Target, an acyl-homoserine-lactone synthase from Hyphomicrobiales (possibly a single domain of it): MDNVSQSYRAVFCRAKDDPHTVYGLQRFRKALFVDELGWDLTTFGDRESDQFDTDVAIHCALLQGDEIIGGFRAIPTNQSYLVKDVFPQLATLRAYPSRADVWEISRFGVAPCTERLHLARTLYSLMFRFGYSRRASALVALADLTYERFLTRLGIRTRRYGPPQIIGTDRSGRRLRAVAGEIPLQDQAGEKFQTLLSLANKLDVHDETLVRGSERISA

Starting design, a 64-residue minibinder: MKKYDLEDARESGDYDSLTDEQLERVWEIIVNLEDDEEELDALDDELFDAVVELGQDAGYSFTI

Modelled complex:
């Protein structure tokens, strides 16, 4: 009967408006992608940041209390974004988008814990909520083959920009294989997908990127 | 030093719901995942979830 529950909350923010949260996300990114996963990324002390942490990026932080336990970064594809600039070779079948209504998701992850797959599902729910709130037509992301299938088993339709390729190695020398994928948001349907979408409704979500009078959406 | 392996997974207790044969199958998929997309696609949801969880525990990358 008693759940060991901590109330989760989510924050959407930009670095210029909420540098404290974005620095916390950069510490989370270092802990996850560099320390746990062994990726060869640029670090600044206990934080990971790259050239795509710009003023146009919107960051999602998933929190338990004051601790960031998950997150992602979103960049509209009419700006410079990671997969197009760093991994052009992954788009051998279809060109990467360059549109205000298509967003790249990067640095998506959740902290190690006993309920890690549930946290991942919750973060995907937040990602879709974000995409729909921006009236996005699609999301773009780099994914390994297991996470590509994780989405498929959640009822999410995806498309590849090209075949899988090796994109790097981790600290132990193991090859990192990935695809660049597209999630068309207008084509998603079905009961599994609706169940996934509902997970974010259970969180306290605060979108700091909405200002007085609500931002007008150009897409 | 010794990499996290199948015996570590069994000793962890995290996979006690799986038979030894199931856990061995999950492990073989993780270490041979490079080109066996058909086998990965054929797993039921419980075994697939184990592939994701054990892959992360064993240091294979499964993040976006």
């Amino acid at each position: 009967m008693d759940n060991v529950s901590q109330s989760y909350r989510a924050v959407f923010c930009r670095a210029k408006d909420d540098p404290h949260t974005v620095y916390g996300l950069q510490r989370f990114r270092k802990a996850l992608f560099v320390d746990e996963l062994g990726w060869d990324l640029t670090t600044f002390g206990d934080r990971e940041s790259d050239q795509f942490d710009t003023d146009v990026a919107i960051h999602c932080a998933l929190l338990q209390g004051d601790e960031i336990i998950g997150g992602f970064r979103a960049i509209p594809t009419n700006q410079s974004y990671l997969v197009k600039d760093v991994f052009p070779q992954l788009a051998t079948l279809r060109a990467y988008p360059s549109r205000a209504d298509v967003w790249e998701i990067s640095r998506f992850g959740v902290a190690p814990c006993t309920e890690r797959l549930h946290l991942a599902r919750t973060l995907y729910s937040l990602m879709f909520r974000f995409g729909y709130s921006r009236r996005a037509s699609a999301l773009v992301a780099l994914a390994d083959l297991t996470y590509e299938r994780f989405l498929t088993r959640l009822g999410i339709r995806t498309r590849r920009y090209g075949p899988p390729q090796i994109i790097g190695t981790d600290r132990s020398g193991r090859r990192l294989r990935a695809v660049a994928g597209e999630i068309p948001l207008q084509d998603q349907a079905g009961e599994k997908f609706q169940t996934l979408l509902s997970l974010a409704n259970k969180l306290d979500v605060h979108d700091e990127t909405l200002v007085r009078g609500s931002e007008r959406i150009s897409a | 030093m010794k990499k996290y392996d199948l015996e570590d997974a069994r000793e962890s207790g995290d996979y006690d719901s799986l038979t030894d044969e199931q856990l061995e199958r999950v492990w073989e998929i993780i270490v041979n995942l490079e080109d066996d997309e058909e086998e990965l696609d054929a797993l039921d949801d419980e075994l697939f979830d184990a592939v994701v969880e054990l892959g992360q525990d064993a240091g294979y990358s499964f993040t976006i």

The target site combines a helical surface (R116, L117, T146, Y147, R149, F150, R153) with strands and loops bearing W39, R107, F108, L142 to D144 and R174 to A178. It mixes many arginines with aromatic and aliphatic side chains. The starting design cannot be placed on the target with confidence. Every structure here is computed, and every gain, loss or lack of change in binding is likewise an estimate, not a measurement. Each variant is made from the best design so far, the incumbent, and compared with it.

Y60R leaves predicted affinity about the same. It exchanges an aromatic ring for a positive charge in the binder's C-terminal loop. Neither version has a reliable pose, so there are no contacts to interpret, and the starting design remains the incumbent.

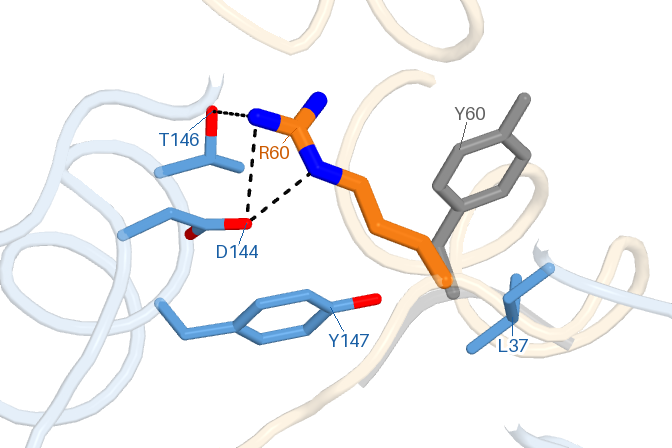
Y60R near target L37, D144, T146 and Y147, with the old binder laid onto the new pose; the old side chain is gray, the new one orange and target residues blue. In every panel, a dashed line is a polar contact in that particular model; the text counts only contacts that most of the models share.

E53R/S61N/T63I is predicted to improve binding and becomes the incumbent. The binder now adopts a well-defined pose. Its R53, in helix 4, hydrogen-bonds to the backbone of target T114 and rests against R116 and L117. In the binder's tail, N61 lies against target D144, T146 and Y147, while I63 forms a backbone hydrogen bond with target F108 and nestles among F108, Y124, A143 and Y147. Isoleucine plausibly suits these largely aromatic surroundings better than threonine, but the three substitutions arrive together and none can be credited alone.

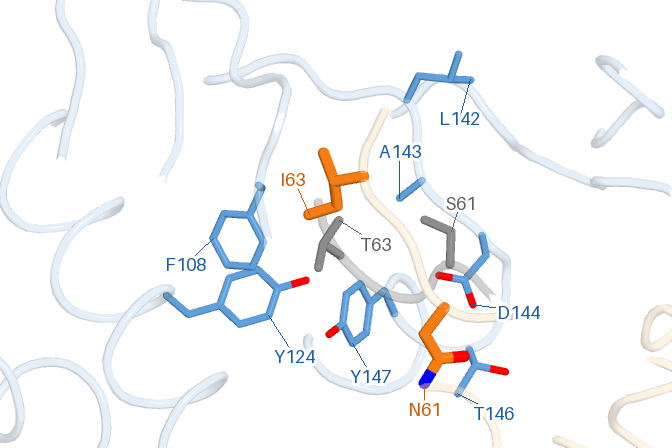
T63I and S61N near target F108, Y124, D144 and Y147, with the old binder laid onto the new pose.

With D41N/N61D/F62V, predicted affinity decreases sharply. No dependable pose remains. In the incumbent, D41 of helix 3 forms a salt bridge with target R149, and F62 in the tail contacts target W39, D144, L176 and A178. The variant neutralizes the first, shrinks the second and puts a negative charge at position 61, beside target D144. Any of these could contribute.

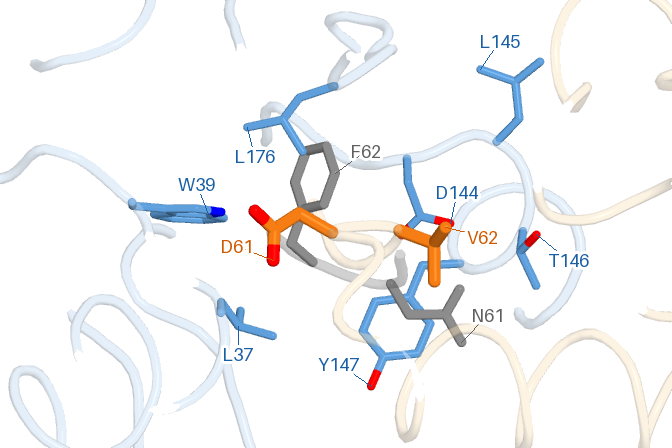
F62V and N61D laid onto the earlier design's pose, near target W39, D144, Y147 and L176.

D45L/Q56E/G59E is predicted to impair binding severely. Again the binder cannot be placed reliably. Leucine removes the charge that pairs binder D45, in helix 4, with target R153. Glutamate replaces both the neutral Q56, which hydrogen-bonds to target Y147, and the flexible loop residue G59, whose backbone bonds to target R174. Adding acids near arginines is apparently not enough, though the individual effects cannot be separated.

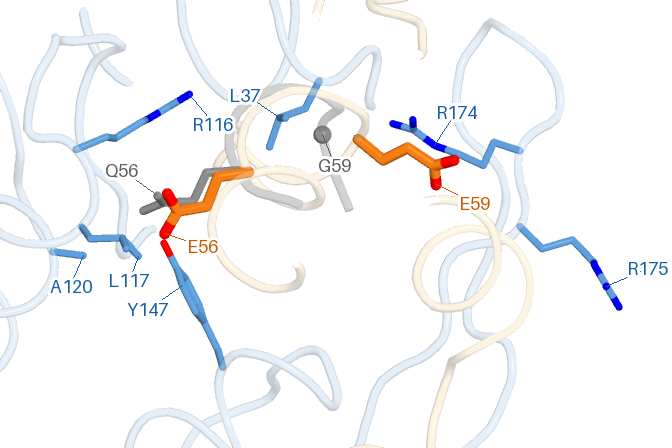
Q56E and G59E laid onto the earlier design's pose, near target R116, Y147 and R174.

D35N/L40M/D41L is predicted to diminish binding. The pose shifts, and binder loop residue 35 loses its salt bridge with target R177. In helix 3, M40 only grazes the target, where L40 lay against R149 and made a backbone hydrogen bond to R153. Binder L41 still touches target R149 but cannot pair with its charge. New salt bridges, from binder E34 to target R175 and binder D45 to target R149, seem not to compensate.

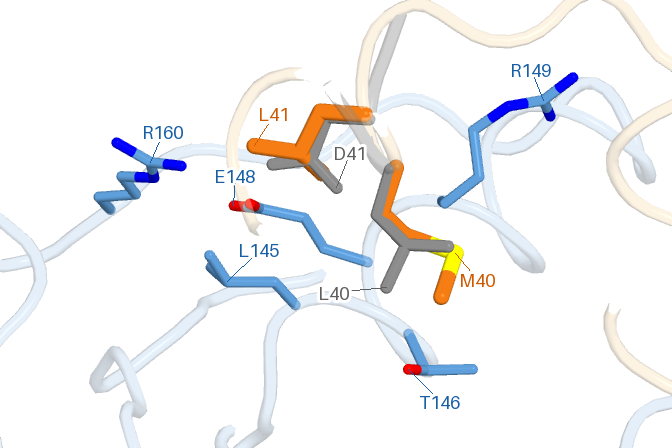
L40M and D41L near target T146 and R149, with the old binder laid onto the new pose.

Predicted affinity also decreases with D35E. The charge is retained, but the longer side chain loses the salt bridge to target R177 and finds no stable partner. Binder E34 gains a bridge to target R175, while binder K3 loses one to target D170 and binder V52 leaves target T146. A single extra methylene appears to affect the fit well beyond this loop.

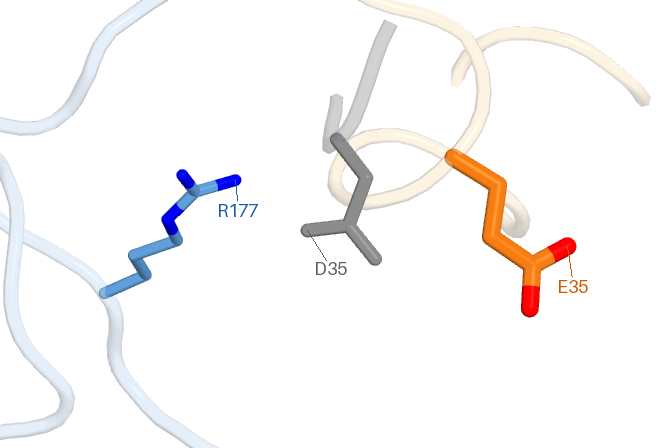
D35E beside target R177.

I64A is predicted to boost binding greatly and is carried forward. At the binder's C-terminus, alanine gives up isoleucine's contact with target F87 but still touches W39 and L142 and keeps the backbone hydrogen bonds with R107 and L142. Elsewhere, target R177 trades its salt bridge with binder D35 for a hydrogen bond to the backbone of binder E34. These changes do not readily explain so large a gain; perhaps a small side chain lets the tail settle with less crowding.

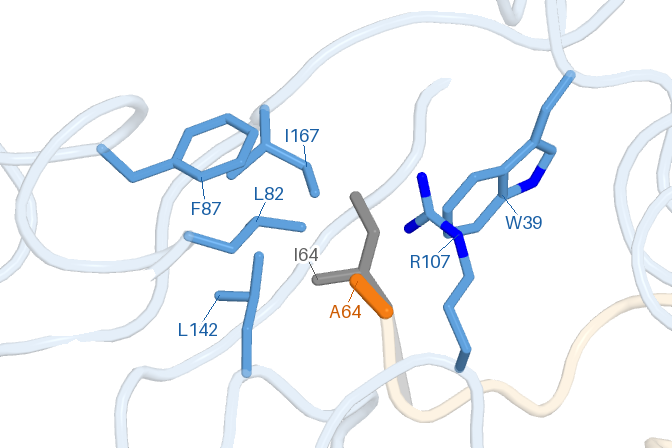
I64A among target W39, F87, R107 and L142.

F62D causes a large decrease in predicted affinity. The phenylalanine contacts target W39, D144, I167, L176 and A178, whereas aspartate lies against L37 alone and keeps only part of the hydrogen bonding to D144. Its neighbors suffer too: binder I63 loses its backbone bond with target F108, and binder A64 leaves target W39. The ring probably anchors the tail in a mostly hydrophobic pocket that a small, charged group cannot fill.

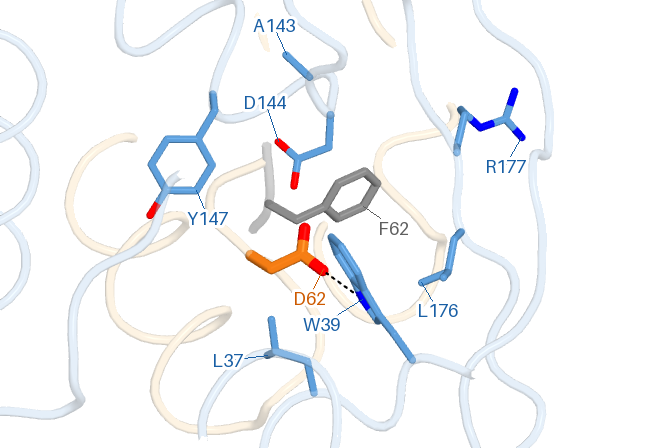
F62D among target L37, W39, D144 and L176.

V51S is predicted to diminish binding substantially. The valine, in helix 4, only brushes target T146, and serine makes no lasting contact, so the local change explains little. Farther away, binder E37 loses target L145 and its salt bridge with R160, and binder E34 loses its bond to target R177. Valine may support the binder's own packing and so help position these residues.

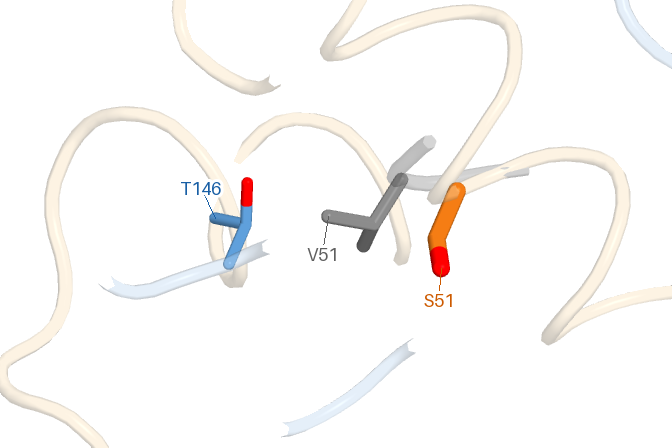
V51S beside target T146.

For N61Y, predicted affinity decreases steeply. Tyrosine touches the same target residues as asparagine, D144, T146 and Y147, and the only loss is between binder V52 and target T146. The contacts hardly account for the size of the effect, although the ring may be too bulky for this part of the tail.

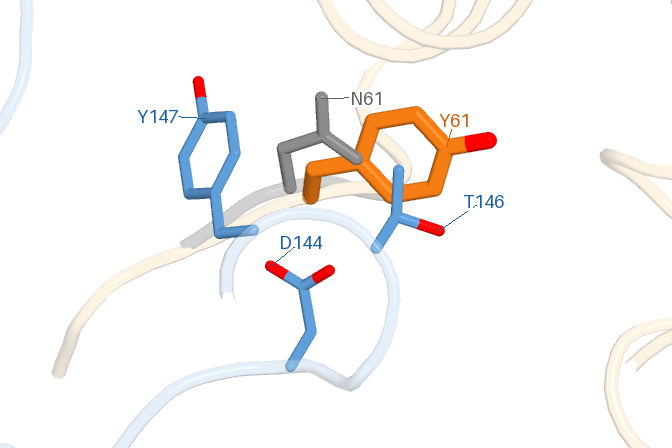
N61Y against target D144, T146 and Y147.

Predicted affinity increases with Q56M, which becomes the incumbent. This helix 4 position keeps its contact and backbone hydrogen bond with target R116. It gives up glutamine's hydrogen bond to target Y147 and instead packs against L117, A120 and Y147. A flexible, nonpolar side chain seems to suit this hydrophobic patch better than an amide. Binder K3 also gains a hydrogen bond to the backbone of target E36, while binder E34 loses its bond to target R177.

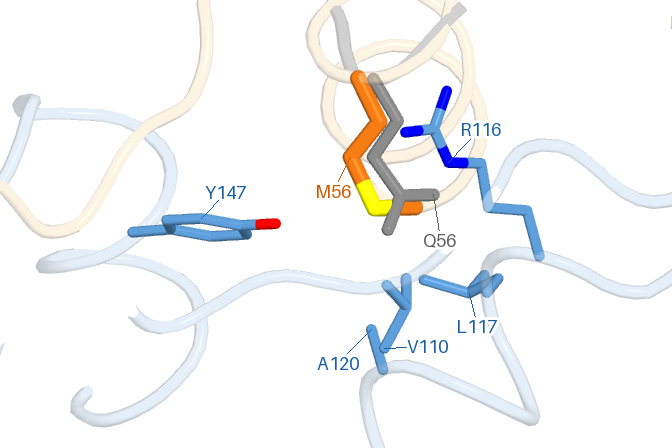
Q56M among target R116, L117, A120 and Y147.

M56I is predicted to impair binding. Isoleucine still touches target R116 and Y147, but loses L117, A120 and the backbone hydrogen bond to R116. Binder E34 also comes away from target L145 and T146. Hydrophobicity alone seems insufficient, and a shorter, β-branched residue may fit this helical position less readily.

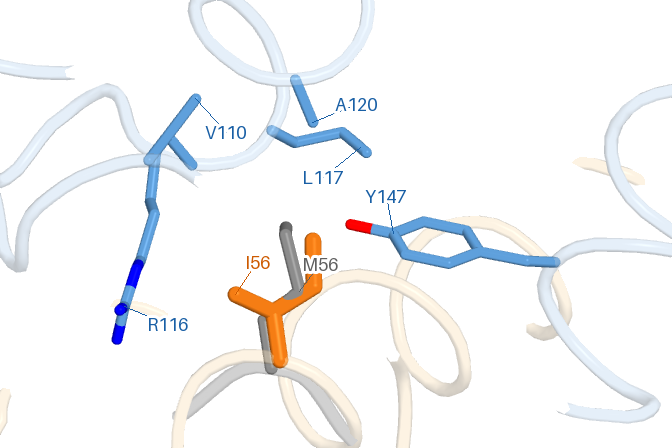
M56I among target R116, L117, A120 and Y147.

L43W/R53Q/M56E brings a large decrease in predicted affinity. The binder's placement becomes uncertain. In the incumbent, the backbone of loop residue L43 bonds to target R153, and binder R53 bonds to the backbone of target C113 and T114. Added bulk at 43 or a shorter side chain at 53 could disturb these bonds, and glutamate at 56 would bring charge to a hydrophobic patch. No single cause is isolated.

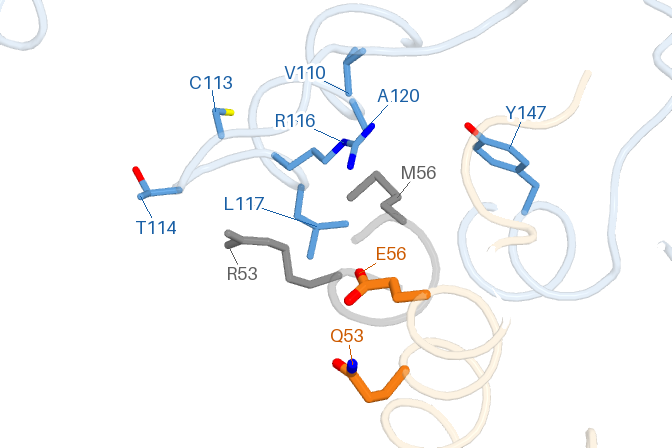
M56E and R53Q laid onto the earlier design's pose, near target C113, T114, R116, L117 and Y147.

M56I/N61K/A64M is predicted to impair binding strongly. Here binder I56 keeps all of methionine's contacts, so isoleucine can reach them in some settings. The tail changes more: K61 loses target Y147, and M64 retains only target L142, without the W39 contact or the backbone hydrogen bonds to R107 and L142. Binder L33 also rearranges along target R174 to R177. Crowding of the tail is a reasonable inference, but M56I is already unfavorable alone.

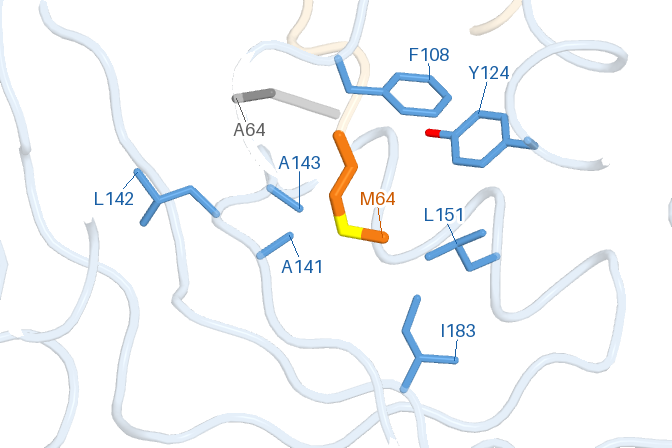
A64M near target F108, Y124 and L142, with the old binder laid onto the new pose.

With D35Q, predicted affinity decreases. Binder D35 now only skims target R177, so a broken salt bridge is not the explanation. Glutamine lies against target L145 instead, while binder L33 loses its packing with target R177 and binder K3 its bond to target E36. As with glutamate, a longer side chain may unsettle the loop.

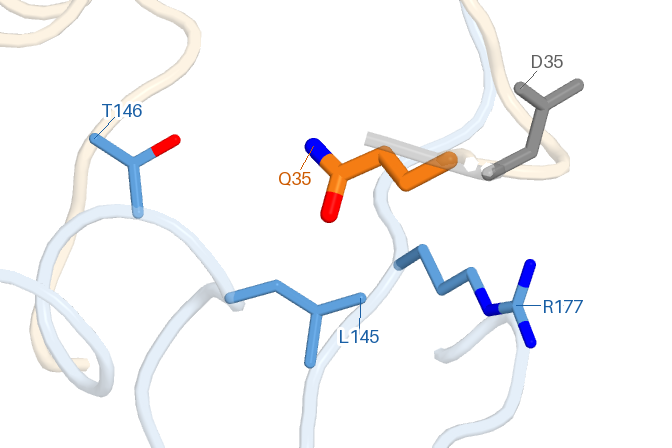
D35Q near target L145, T146 and R177.

S17A has no appreciable effect on predicted binding and is not kept. Neither serine nor alanine at this binder loop position makes a persistent contact with the target, which fits the neutral result.

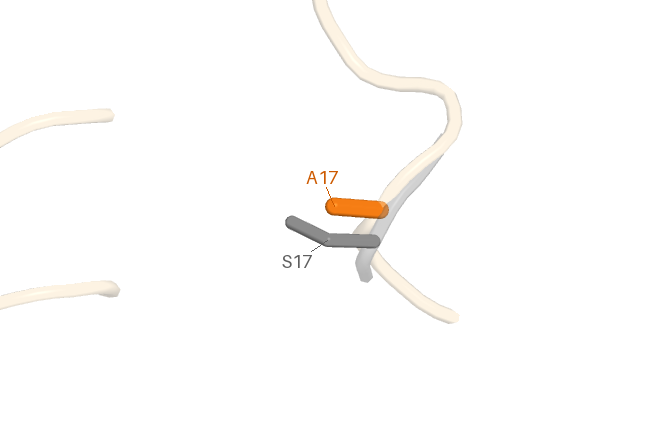
S17A, with no target residue close enough to be drawn.

Y60G is predicted to diminish binding markedly. The tyrosine rests against target R174, whereas glycine makes only glancing contact with R174 and D144. Binder K3 loses its bond to target E36 and its packing with R174, and binder L33 its bond to target R177, although binder F48 gains target T146. Removing the ring probably costs both packing and rigidity in the tail. The neutral Y60R result comes from a design with no reliable pose and says little about this contact.

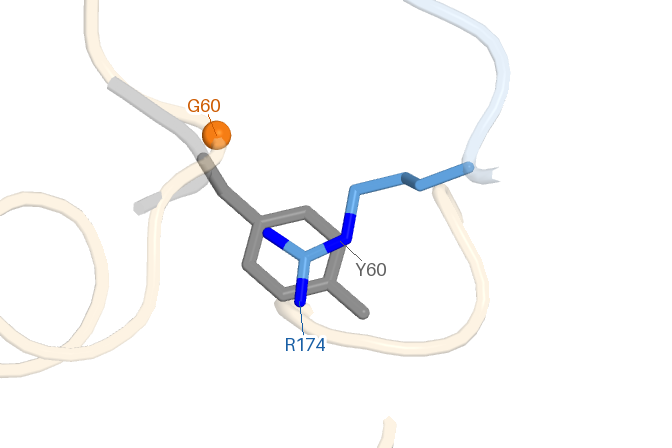
Y60G beside target R174.

The best design carries E53R/Q56M/S61N/T63I/I64A, with a confidently modelled interface and far higher predicted affinity than the start: MKKYDLEDARESGDYDSLTDEQLERVWEIIVNLEDDEEELDALDDELFDAVVRLGMDAGYNFIA

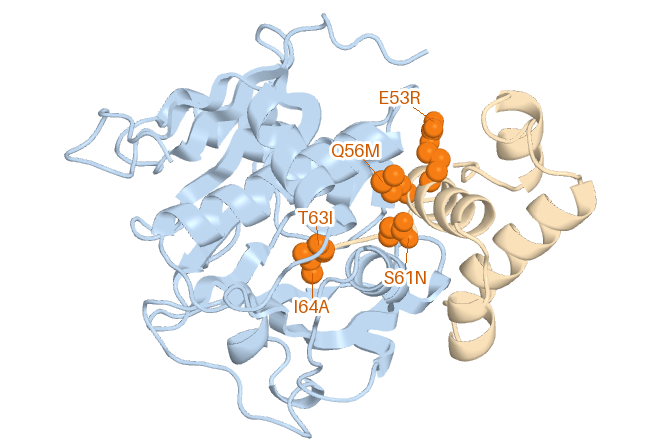
The whole final complex, with the target pale blue, the binder pale orange and side chains that differ from the start as orange spheres.

The predictions favor a binder whose C-terminal tail forms backbone hydrogen bonds with target R107, F108, L142 and D144. Along that tail, single substitutions support tyrosine over glycine at 60, compact asparagine over tyrosine at 61, phenylalanine in the hydrophobic pocket at 62 and small alanine at 64. Binder I63 sits among the target's aromatic rings and binder R53 reaches the backbone of target C113 and T114, though neither is tested alone.

In the binder's helices, the predictions favor flexible, nonpolar methionine at 56 and valine retained at 51, with F48 and V52 lying against target F150. The best design also pairs binder acids with target arginines: E37 with R149 and R160, D41 with R149, D45 with R153, D49 with R121 and D57 with R116. Their separate contributions are untested. The predictions argue against a small charged residue at binder position 62, bulk at 61 or 64, glycine at 60, serine at 51, isoleucine at 56 and lengthening D35. Glutamate at 56 is also suspect, although it appears only alongside other substitutions.